The starting design was a nanobody (VHH) modelled against a 14-3-3 domain-containing protein from Bdelloidea, possibly a single domain of it.

Target sequence: MRNQPNSLIANTNDGIGLGINSKKSTFTVEDHIFRARLAEKALRYEDMLVQMRNVLDLKKKLTADERNLLVVAYKNAVTTRRTAIRHLSVYCKKLDEAKLTQICEQYREEIANELWNLCQELLSNT

Starting nanobody: EVQLVESGGGLVQAGGSLRLSCVASGIDLELLEVAWYRQPPGNERDWVATIVLDRIKYADSVKGRFTVSRDNAKNTLYLQMNSLEPEDTATYYCWDIVNMIWGQGTLVTVSS

This is the structural model for those sequences.
């Protein structure tokens, strides 16, 4: 496993949104695919993407069905960020206090970083 | 269905300029994450630039010479190519990153 840029926080539970991926000792490729399909049915596309990233860690070539799941997960994750950024772009302009505007723009920029990174991952994995 | 159509390629002298267009249909281009690629004769496709919302990144080989811009009213992405070199000779493609759709390409030939 990858290590530990987070070794400073050795007792932190990685299960908070991402930790499940780092605890993959029991999941097979088929288990991750099934969980990805469950996440899709539940409209939880962040979880779906997490499972598909684990599939990519375990195998190099995806089947057509697996590739479709990966694309669906990325498309929805990208769409969520795109929508969030558009909403915040409107909202930030309504603020009339410099500190609040700065906080709003910083948060929007964090989401834009996520969007950018998702697109770079998609470019490298497809 | 989403379609991308490149145009504006042609023959140009070294040091010259050319502007390529990528027209999107079936979706607003503003909502797309797009990359420009090029395929030199006999070689693989090389990444040129990526645009996601208002962020743009360029390959080192074109940085400072190429500029990406977008005209949402015309649903068109542009690649302005300045100070062209013979090594820029290639078929240029736009790529819809998320939907994984290529355009048909437009040929640019830079003569010395």
């Amino acid at each position: 496993m990858r290590n530990q840029p987070n070794s400073l926080i050795a007792n932190t539970n990685d299960g908070i949104g991402l930790g499940i991926n780092s605890k993959k000792s029991t999941f097979t490729v088929e288990d991750h695919i099934f969980r990805a399909r469950l996440a899709e049915k539940a409209l939880r596309y962040e979880d779906m993407l997490v499972q598909m990233r684990n599939v990519l860690d375990l195998k190099k070539k995806l089947t057509a069905d697996e590739r479709n799941l990966l694309v669906v997960a990325y498309k929805n994750a990208v769409t969520t960020r795109r929508t969030a950024i558009r909403h915040l772009s409107v909202y930030c302009k309504k603020l009339d206090e410099a500190k609040l505007t700065q906080i709003c723009e910083q948060y929007r920029e964090e989401i834009a970083n996520e969007l950018w990174n998702l697109c770079q991952e998609l470019l490298s994995n497809t | 269905e989403v379609q991308l159509v490149e145009s504006g390629g042609g023959l140009v002298q070294a040091g010259g300029s050319l502007r390529l267009s990528c027209v999107a249909s079936g979706i607003d281009l503003e909502l797309l994450e797009v990359a420009w690629y090029r395929q030199p004769p006999g070689n693989e496709r090389d990444w040129v630039a990526t645009i996601v919302l208002d962020r743009i990144k360029y390959a080192d080989s074109v940085k400072g010479r190429f500029t990406v811009s977008r005209d949402n009213a015309k649903n068109t992405l542009y690649l302005q190519m300045n100070s062209l070199e013979p090594e820029d000779t290639a078929t240029y493609y736009c790529w819809d990153i998320v939907n994984m759709i290529w355009g048909q390409g437009t040929l640019v030939t830079v003569s010395s």

Residues are numbered sequentially along each chain, without an antibody scheme. Every structure and binding verdict here came from computation rather than experiment.

The nanobody sat across a largely helical surface. In CDR1, its Glu33 formed a salt bridge with target Arg82, which also hydrogen-bonded to the Leu31 backbone. CDR2 gathered Thr50, Val52, Arg55 and Lys57 around target Trp116, with Arg55 also pairing with target Glu109. In CDR3, Ile97, Val98 and Met100 lay along a mostly nonpolar stretch that included target Val71, Val78, Leu122 and Leu123. Each variant was made from the parent sequence, the best design up to that point, and compared with it.

The V98Q/M100R variant was predicted to be beneficial. In CDR3, Val98 had offered only nonpolar contact to target Lys75, Val78 and Leu122. Gln98 gave up Leu122 but added hydrogen bonds to Thr79, Arg82 and the Lys75 backbone. Arg100 stayed against target Val71, as methionine had, and turned a simple contact with Thr126 into a hydrogen bond. Long side chains with polar tips seemed to suit this mixed surface, though the credit could not be divided. Both mutations entered the parent sequence.

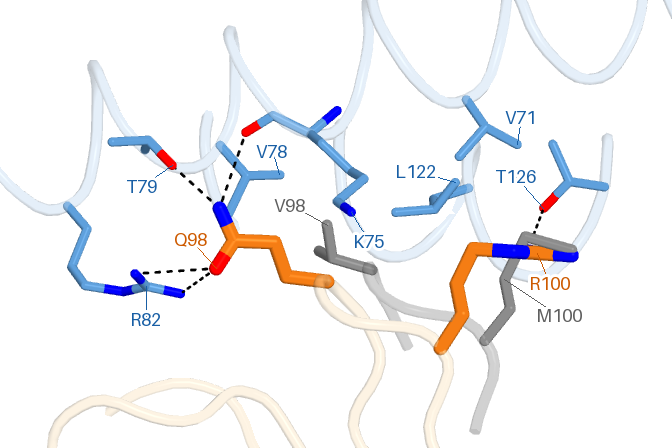
V98Q/M100R near target Val71, Lys75, Thr79, Arg82 and Thr126, with old side chains gray, new ones orange and target residues blue. These views use one predicted model apiece and draw its polar contacts as dashes; the text goes by what most predictions agree on, which may be fewer bonds.

The predicted effect of E33S/L53V/Q98R was weaker binding. Ser33 could not replace the glutamate's salt bridge to target Arg82, and the shorter Val53 in CDR2 only grazed target Ile85 and Leu115. Arg98 still hydrogen-bonded to target Thr79 but brought positive charge close to Lys75 and Arg82. Removing an acid and adding a base probably suited this basic patch poorly.

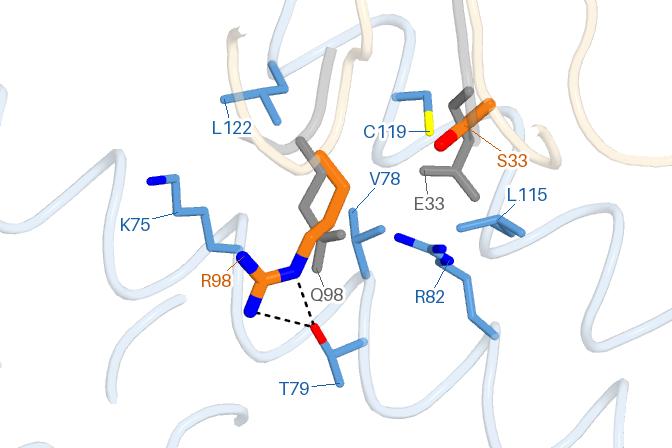
Q98R and E33S, with target Lys75, Thr79, Arg82 and Cys119.

With L31V/I97M/R100W in place, the binder fell far below the parent sequence in predicted binding. Val31 kept the backbone hydrogen bond to target Arg82 but lost leucine's contact with Arg82 and Arg86. Met97 touched the same residues as isoleucine. Trp100 reached target Lys75 and Leu122 but lacked the Thr126 hydrogen bond, and the binder's Gln98 lost its bonds to Lys75 and Thr79, perhaps crowded by the indole ring.

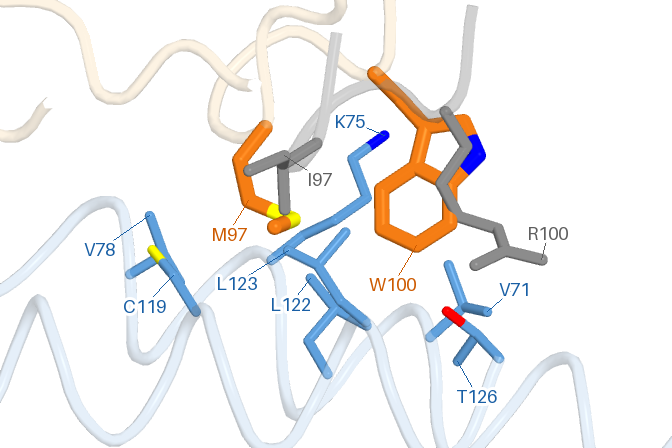
I97M and R100W, with target Val71, Lys75, Leu122, Leu123 and Thr126.

For L31P/L53I/R55L, the computed verdict was strongly detrimental. The variant could not be placed reliably on the target, so its contacts were unknown. Leucine could not have reproduced Arg55's salt bridge to target Glu109 or its hydrogen bond to Asn113. Proline may also have distorted CDR1, and Ile53 changed the shape facing target Ile85 and Leu115, but no single cause was established.

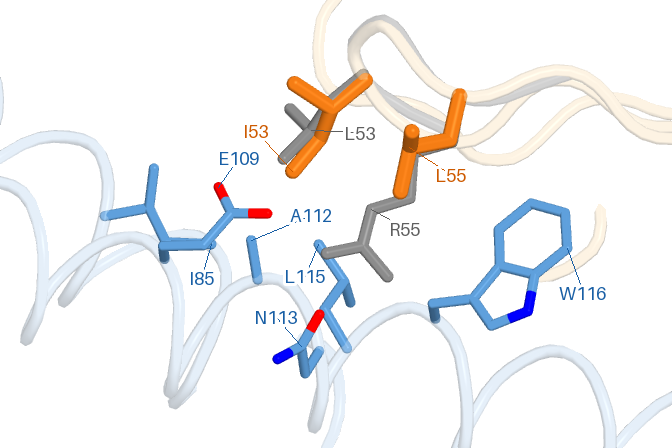
R55L and L53I laid onto the earlier design's pose, with target Ile85, Glu109, Asn113, Leu115 and Trp116.

V52L/I97L was expected to weaken binding greatly. Again no dependable pose emerged. The binder's Val52 had rested against target Leu115, Trp116 and Cys119, and its Ile97 against Cys119, Leu122 and Leu123. Both mutations preserved hydrophobicity while removing a beta-branched side chain, which suggested that exact shape mattered at one or both sites.

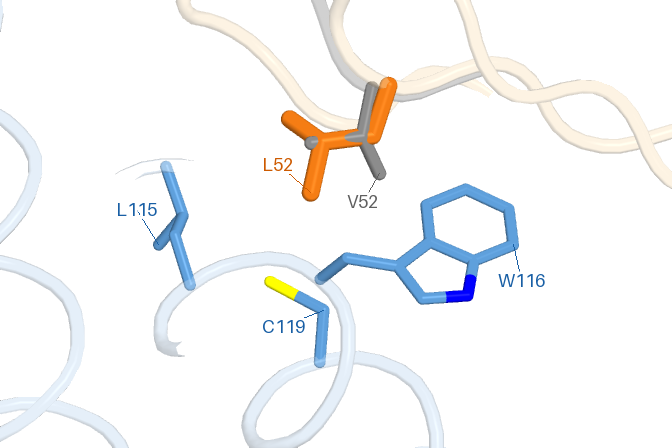
V52L, with target Leu115, Trp116 and Cys119.

Carrying Q98Y, the binder outperformed the parent sequence in the prediction. Tyr98 gave up glutamine's hydrogen bonds to target Arg82 and the Lys75 backbone but kept one to Thr79, and it lay against Lys75, Val78 and Arg82. The binder's Ala35 also came into contact with target Leu123. A broad ring against the long lysine and arginine side chains plausibly repaid the lost bonds. Tyr98 was carried forward.

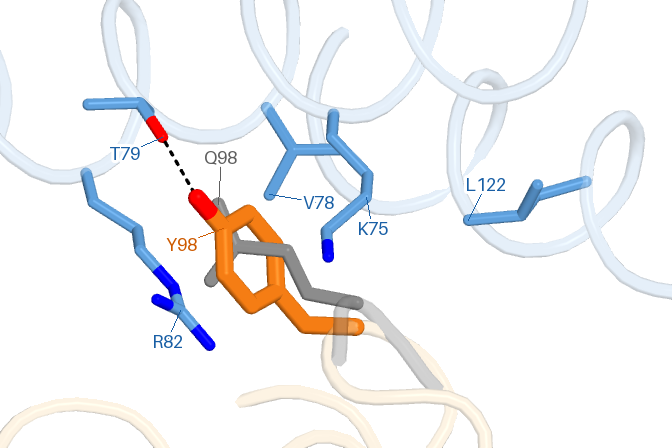
Q98Y, with target Lys75, Val78, Thr79 and Arg82.

L29F/E33P/Y98Q was judged beneficial to predicted binding. Pro33 gave up the salt bridge to target Arg82 and instead nestled against Arg82 and Cys119. The binder's unchanged Asp28 now formed salt bridges with target Arg82 and Arg86, plus a backbone hydrogen bond to Arg82. Gln98 recovered its earlier hydrogen bonds, while Phe29, like leucine before it, had no lasting target contact. A reshaped CDR1 that presented Asp28 was a plausible explanation, but no mutation was isolated. This variant became the parent sequence.

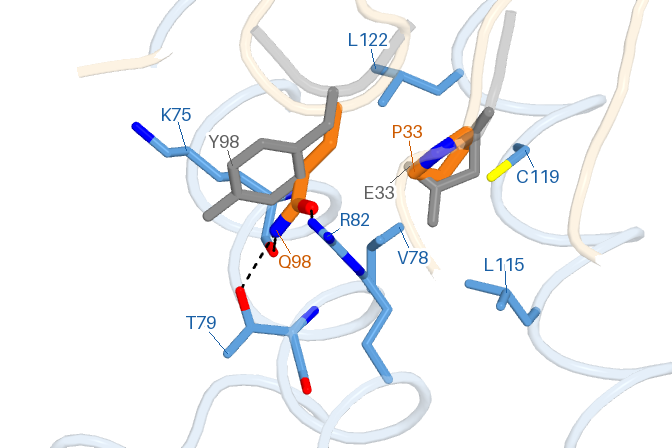
Y98Q and E33P, with target Lys75, Thr79, Arg82 and Cys119.

L31R/K57L was predicted to leave binding neither stronger nor weaker. Arg31 kept leucine's backbone hydrogen bond and its contact with target Arg82, Ile85 and Arg86, although it put like charge near Arg86. Leu57 leaned on target Trp116 as lysine had. Both positions may have contributed mainly through their hydrocarbon portions, or opposing effects may have cancelled. The parent sequence was retained.

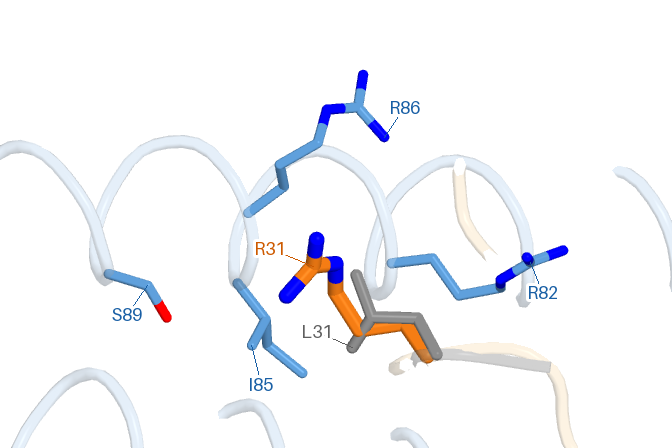
L31R, with target Arg82, Ile85 and Arg86.

With D28E/P33L/Q98V, the binder was predicted to underperform the parent sequence. The longer Glu28 still paired with target Arg86 but lost aspartate's salt bridge and backbone hydrogen bond to Arg82. Val98 touched target Lys75 and Val78 without any of glutamine's hydrogen bonds. Leu33 added contact with target Leu115, apparently too little to offset the polar losses.

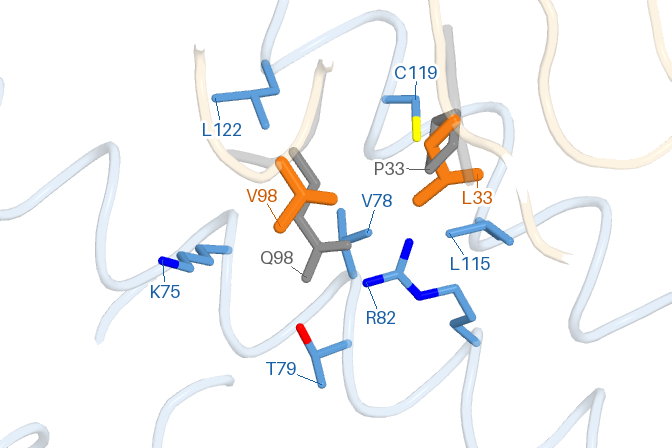
Q98V and P33L, with target Lys75, Val78, Thr79, Arg82 and Leu115.

The modelled verdict on L32N was detrimental. In CDR1, Leu32 had only brushed target Arg82, whereas Asn32 hydrogen-bonded to it. However, the binder's Asp28 lost its salt bridges to Arg82 and Arg86 along with its backbone hydrogen bond. The new bond seemed to come at the expense of a more valuable loop arrangement.

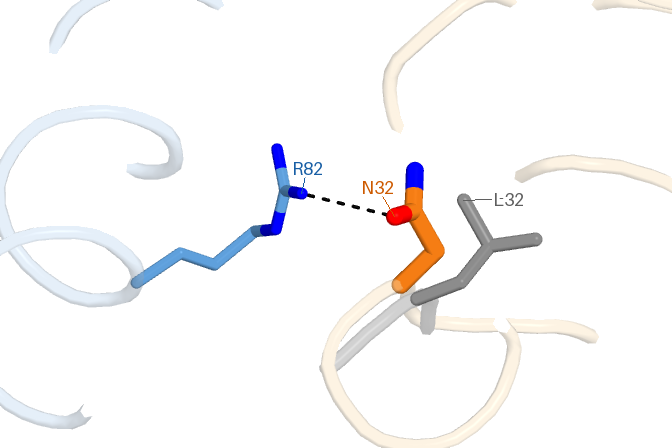
L32N, with target Arg82.

The expected effect of P33D/R55K/R100S was a large drop in predicted binding. Asp33 formed a salt bridge with target Arg82, but the binder's Asp28 let go of both Arg82 and Arg86. Lys55 preserved arginine's links to target Glu109 and Asn113, making it the least obvious culprit. Ser100 scarcely reached target Val71 and lost the Thr126 hydrogen bond, so both CDR1 and CDR3 probably contributed to the drop.

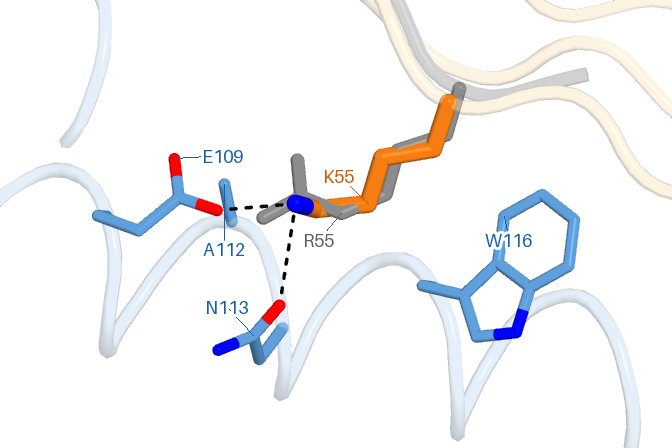
R55K, with target Glu109, Ala112, Asn113 and Trp116.

With Q98Y/R100M, the binder trailed the parent sequence by a wide computed margin. Tyr98 again lay against target Lys75, Val78 and Arg82 and hydrogen-bonded to Thr79. Met100 touched target Val71 and Leu122 but made no bond to Thr126, and the binder's Asp28 lost its salt bridge to Arg82. Since tyrosine had helped earlier, the cost may have come from losing Arg100, from a poorer fit with the altered CDR1, or from both.

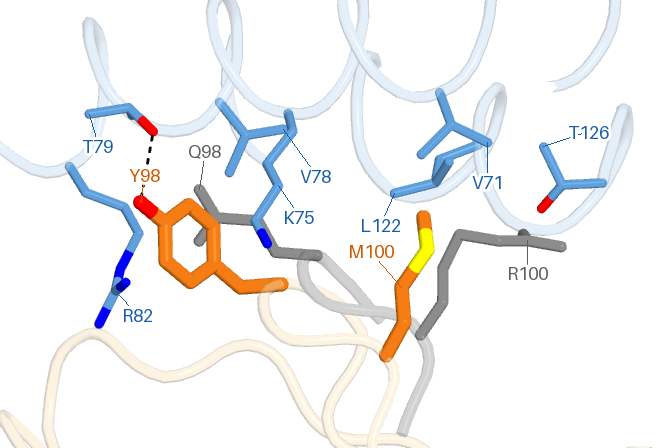
Q98Y and R100M, with target Val71, Lys75, Thr79, Arg82, Leu122 and Thr126.

L53V/I97M/Q98I came out as strongly detrimental in the prediction. Ile98 kept contact with target Lys75 and Val78 but shed glutamine's hydrogen bonds. Met97 lost target Leu122, and Val53 exchanged leucine's contact with target Ala112 for glancing ones with Ile85 and Leu115. New backbone hydrogen bonds from the binder's Glu30 to target Arg82 and Arg86 evidently did not compensate.

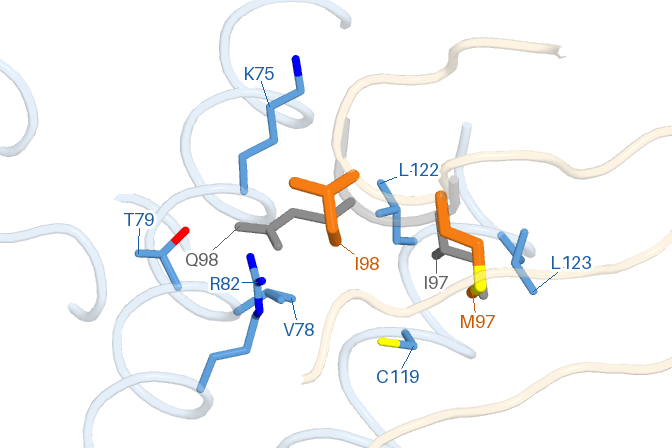
Q98I and I97M, with target Lys75, Val78, Thr79, Arg82 and Leu122.

P33I was predicted to weaken binding. Ile33 kept proline's contacts with target Arg82 and Cys119 and added Leu115. Elsewhere in the binder, though, Asp28 lost its salt bridge to Arg82 and Ile97 lost Cys119. Proline's compact, rigid ring probably left its neighbours better placed than a larger side chain did.

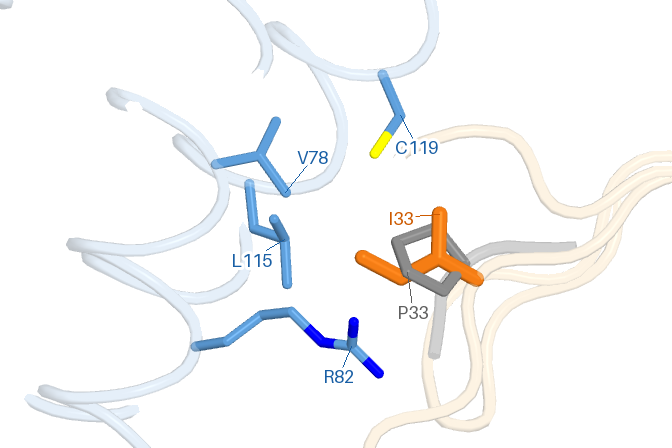
P33I, with target Val78, Arg82, Leu115 and Cys119.

With I97M alone, the modelled binder underperformed the parent sequence. Met97 still met target Cys119 and Leu123 but no longer Leu122, and the binder's Thr50 slipped off target Trp116. Despite new contacts from the binder's Leu32 and Trp95, flexible methionine seemed to fit this hydrophobic patch less well than branched isoleucine.

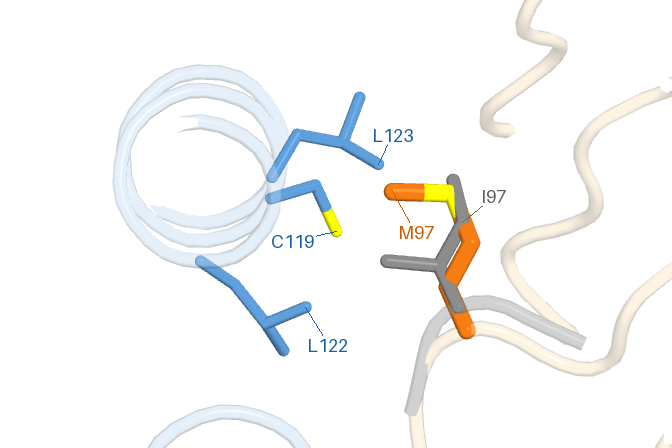
I97M, with target Cys119, Leu122 and Leu123.

For R100S, the predicted verdict was detrimental. Arg100 had lain against target Val71 and hydrogen-bonded to Thr126, while Ser100 kept no persistent contact. Nothing else at the interface changed, which suggested that arginine's reach and polar tip contributed directly.

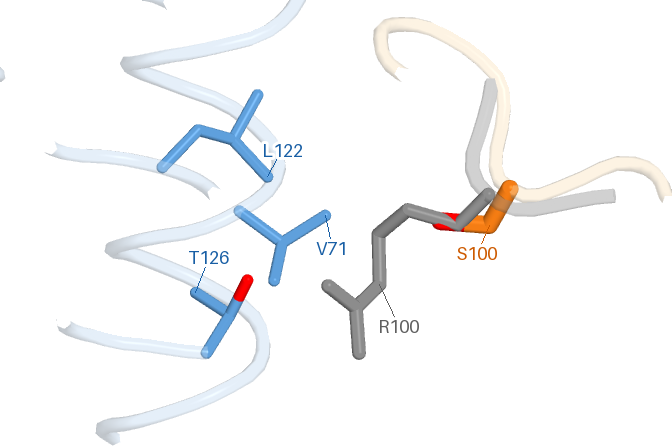
R100S, with target Val71, Leu122 and Thr126.

The best design overall carried L29F/E33P/V98Q/M100R relative to the start. Its predicted binding was far better than the starting nanobody's, and its interface was modelled with confidence.

Final nanobody: EVQLVESGGGLVQAGGSLRLSCVASGIDFELLPVAWYRQPPGNERDWVATIVLDRIKYADSVKGRFTVSRDNAKNTLYLQMNSLEPEDTATYYCWDIQNRIWGQGTLVTVSS

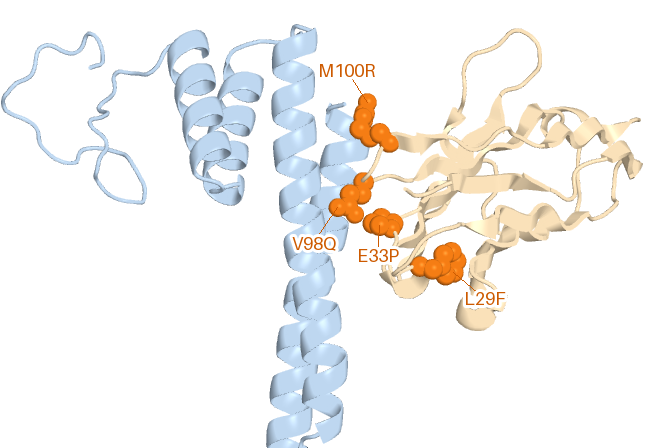
The final complex, with the target pale blue, the binder pale orange and side chains that differ from the start as orange spheres.

Taken together, the predictions favored an acid facing target Arg82 and Arg86, best supplied by the binder's Asp28, with proline at 33 and leucine at 32 apparently supporting it. Mutations that added a local contact while displacing Asp28 fared poorly. Phe29 accompanied this arrangement, but its own contribution was never tested.

In CDR3, the predictions favored a side chain at 98 that could both lie against target Lys75 and Val78 and hydrogen-bond to Thr79 without adding positive charge. Glutamine did so, and tyrosine was better with the original CDR1. Position 100 was best served by arginine spanning target Val71 and Thr126, and position 97 by isoleucine against Cys119, Leu122 and Leu123.

In CDR2, the favored designs kept Val52 against target Leu115, Trp116 and Cys119, leucine at 53 and a basic residue at 55 facing Glu109, although these were only changed in combination. Binder positions 31 and 57 appeared more tolerant. The predictions argued against arginine or purely aliphatic residues at 98, short or nonpolar residues at 100, and assuming that one hydrophobic side chain could stand in for another at 52 or 97.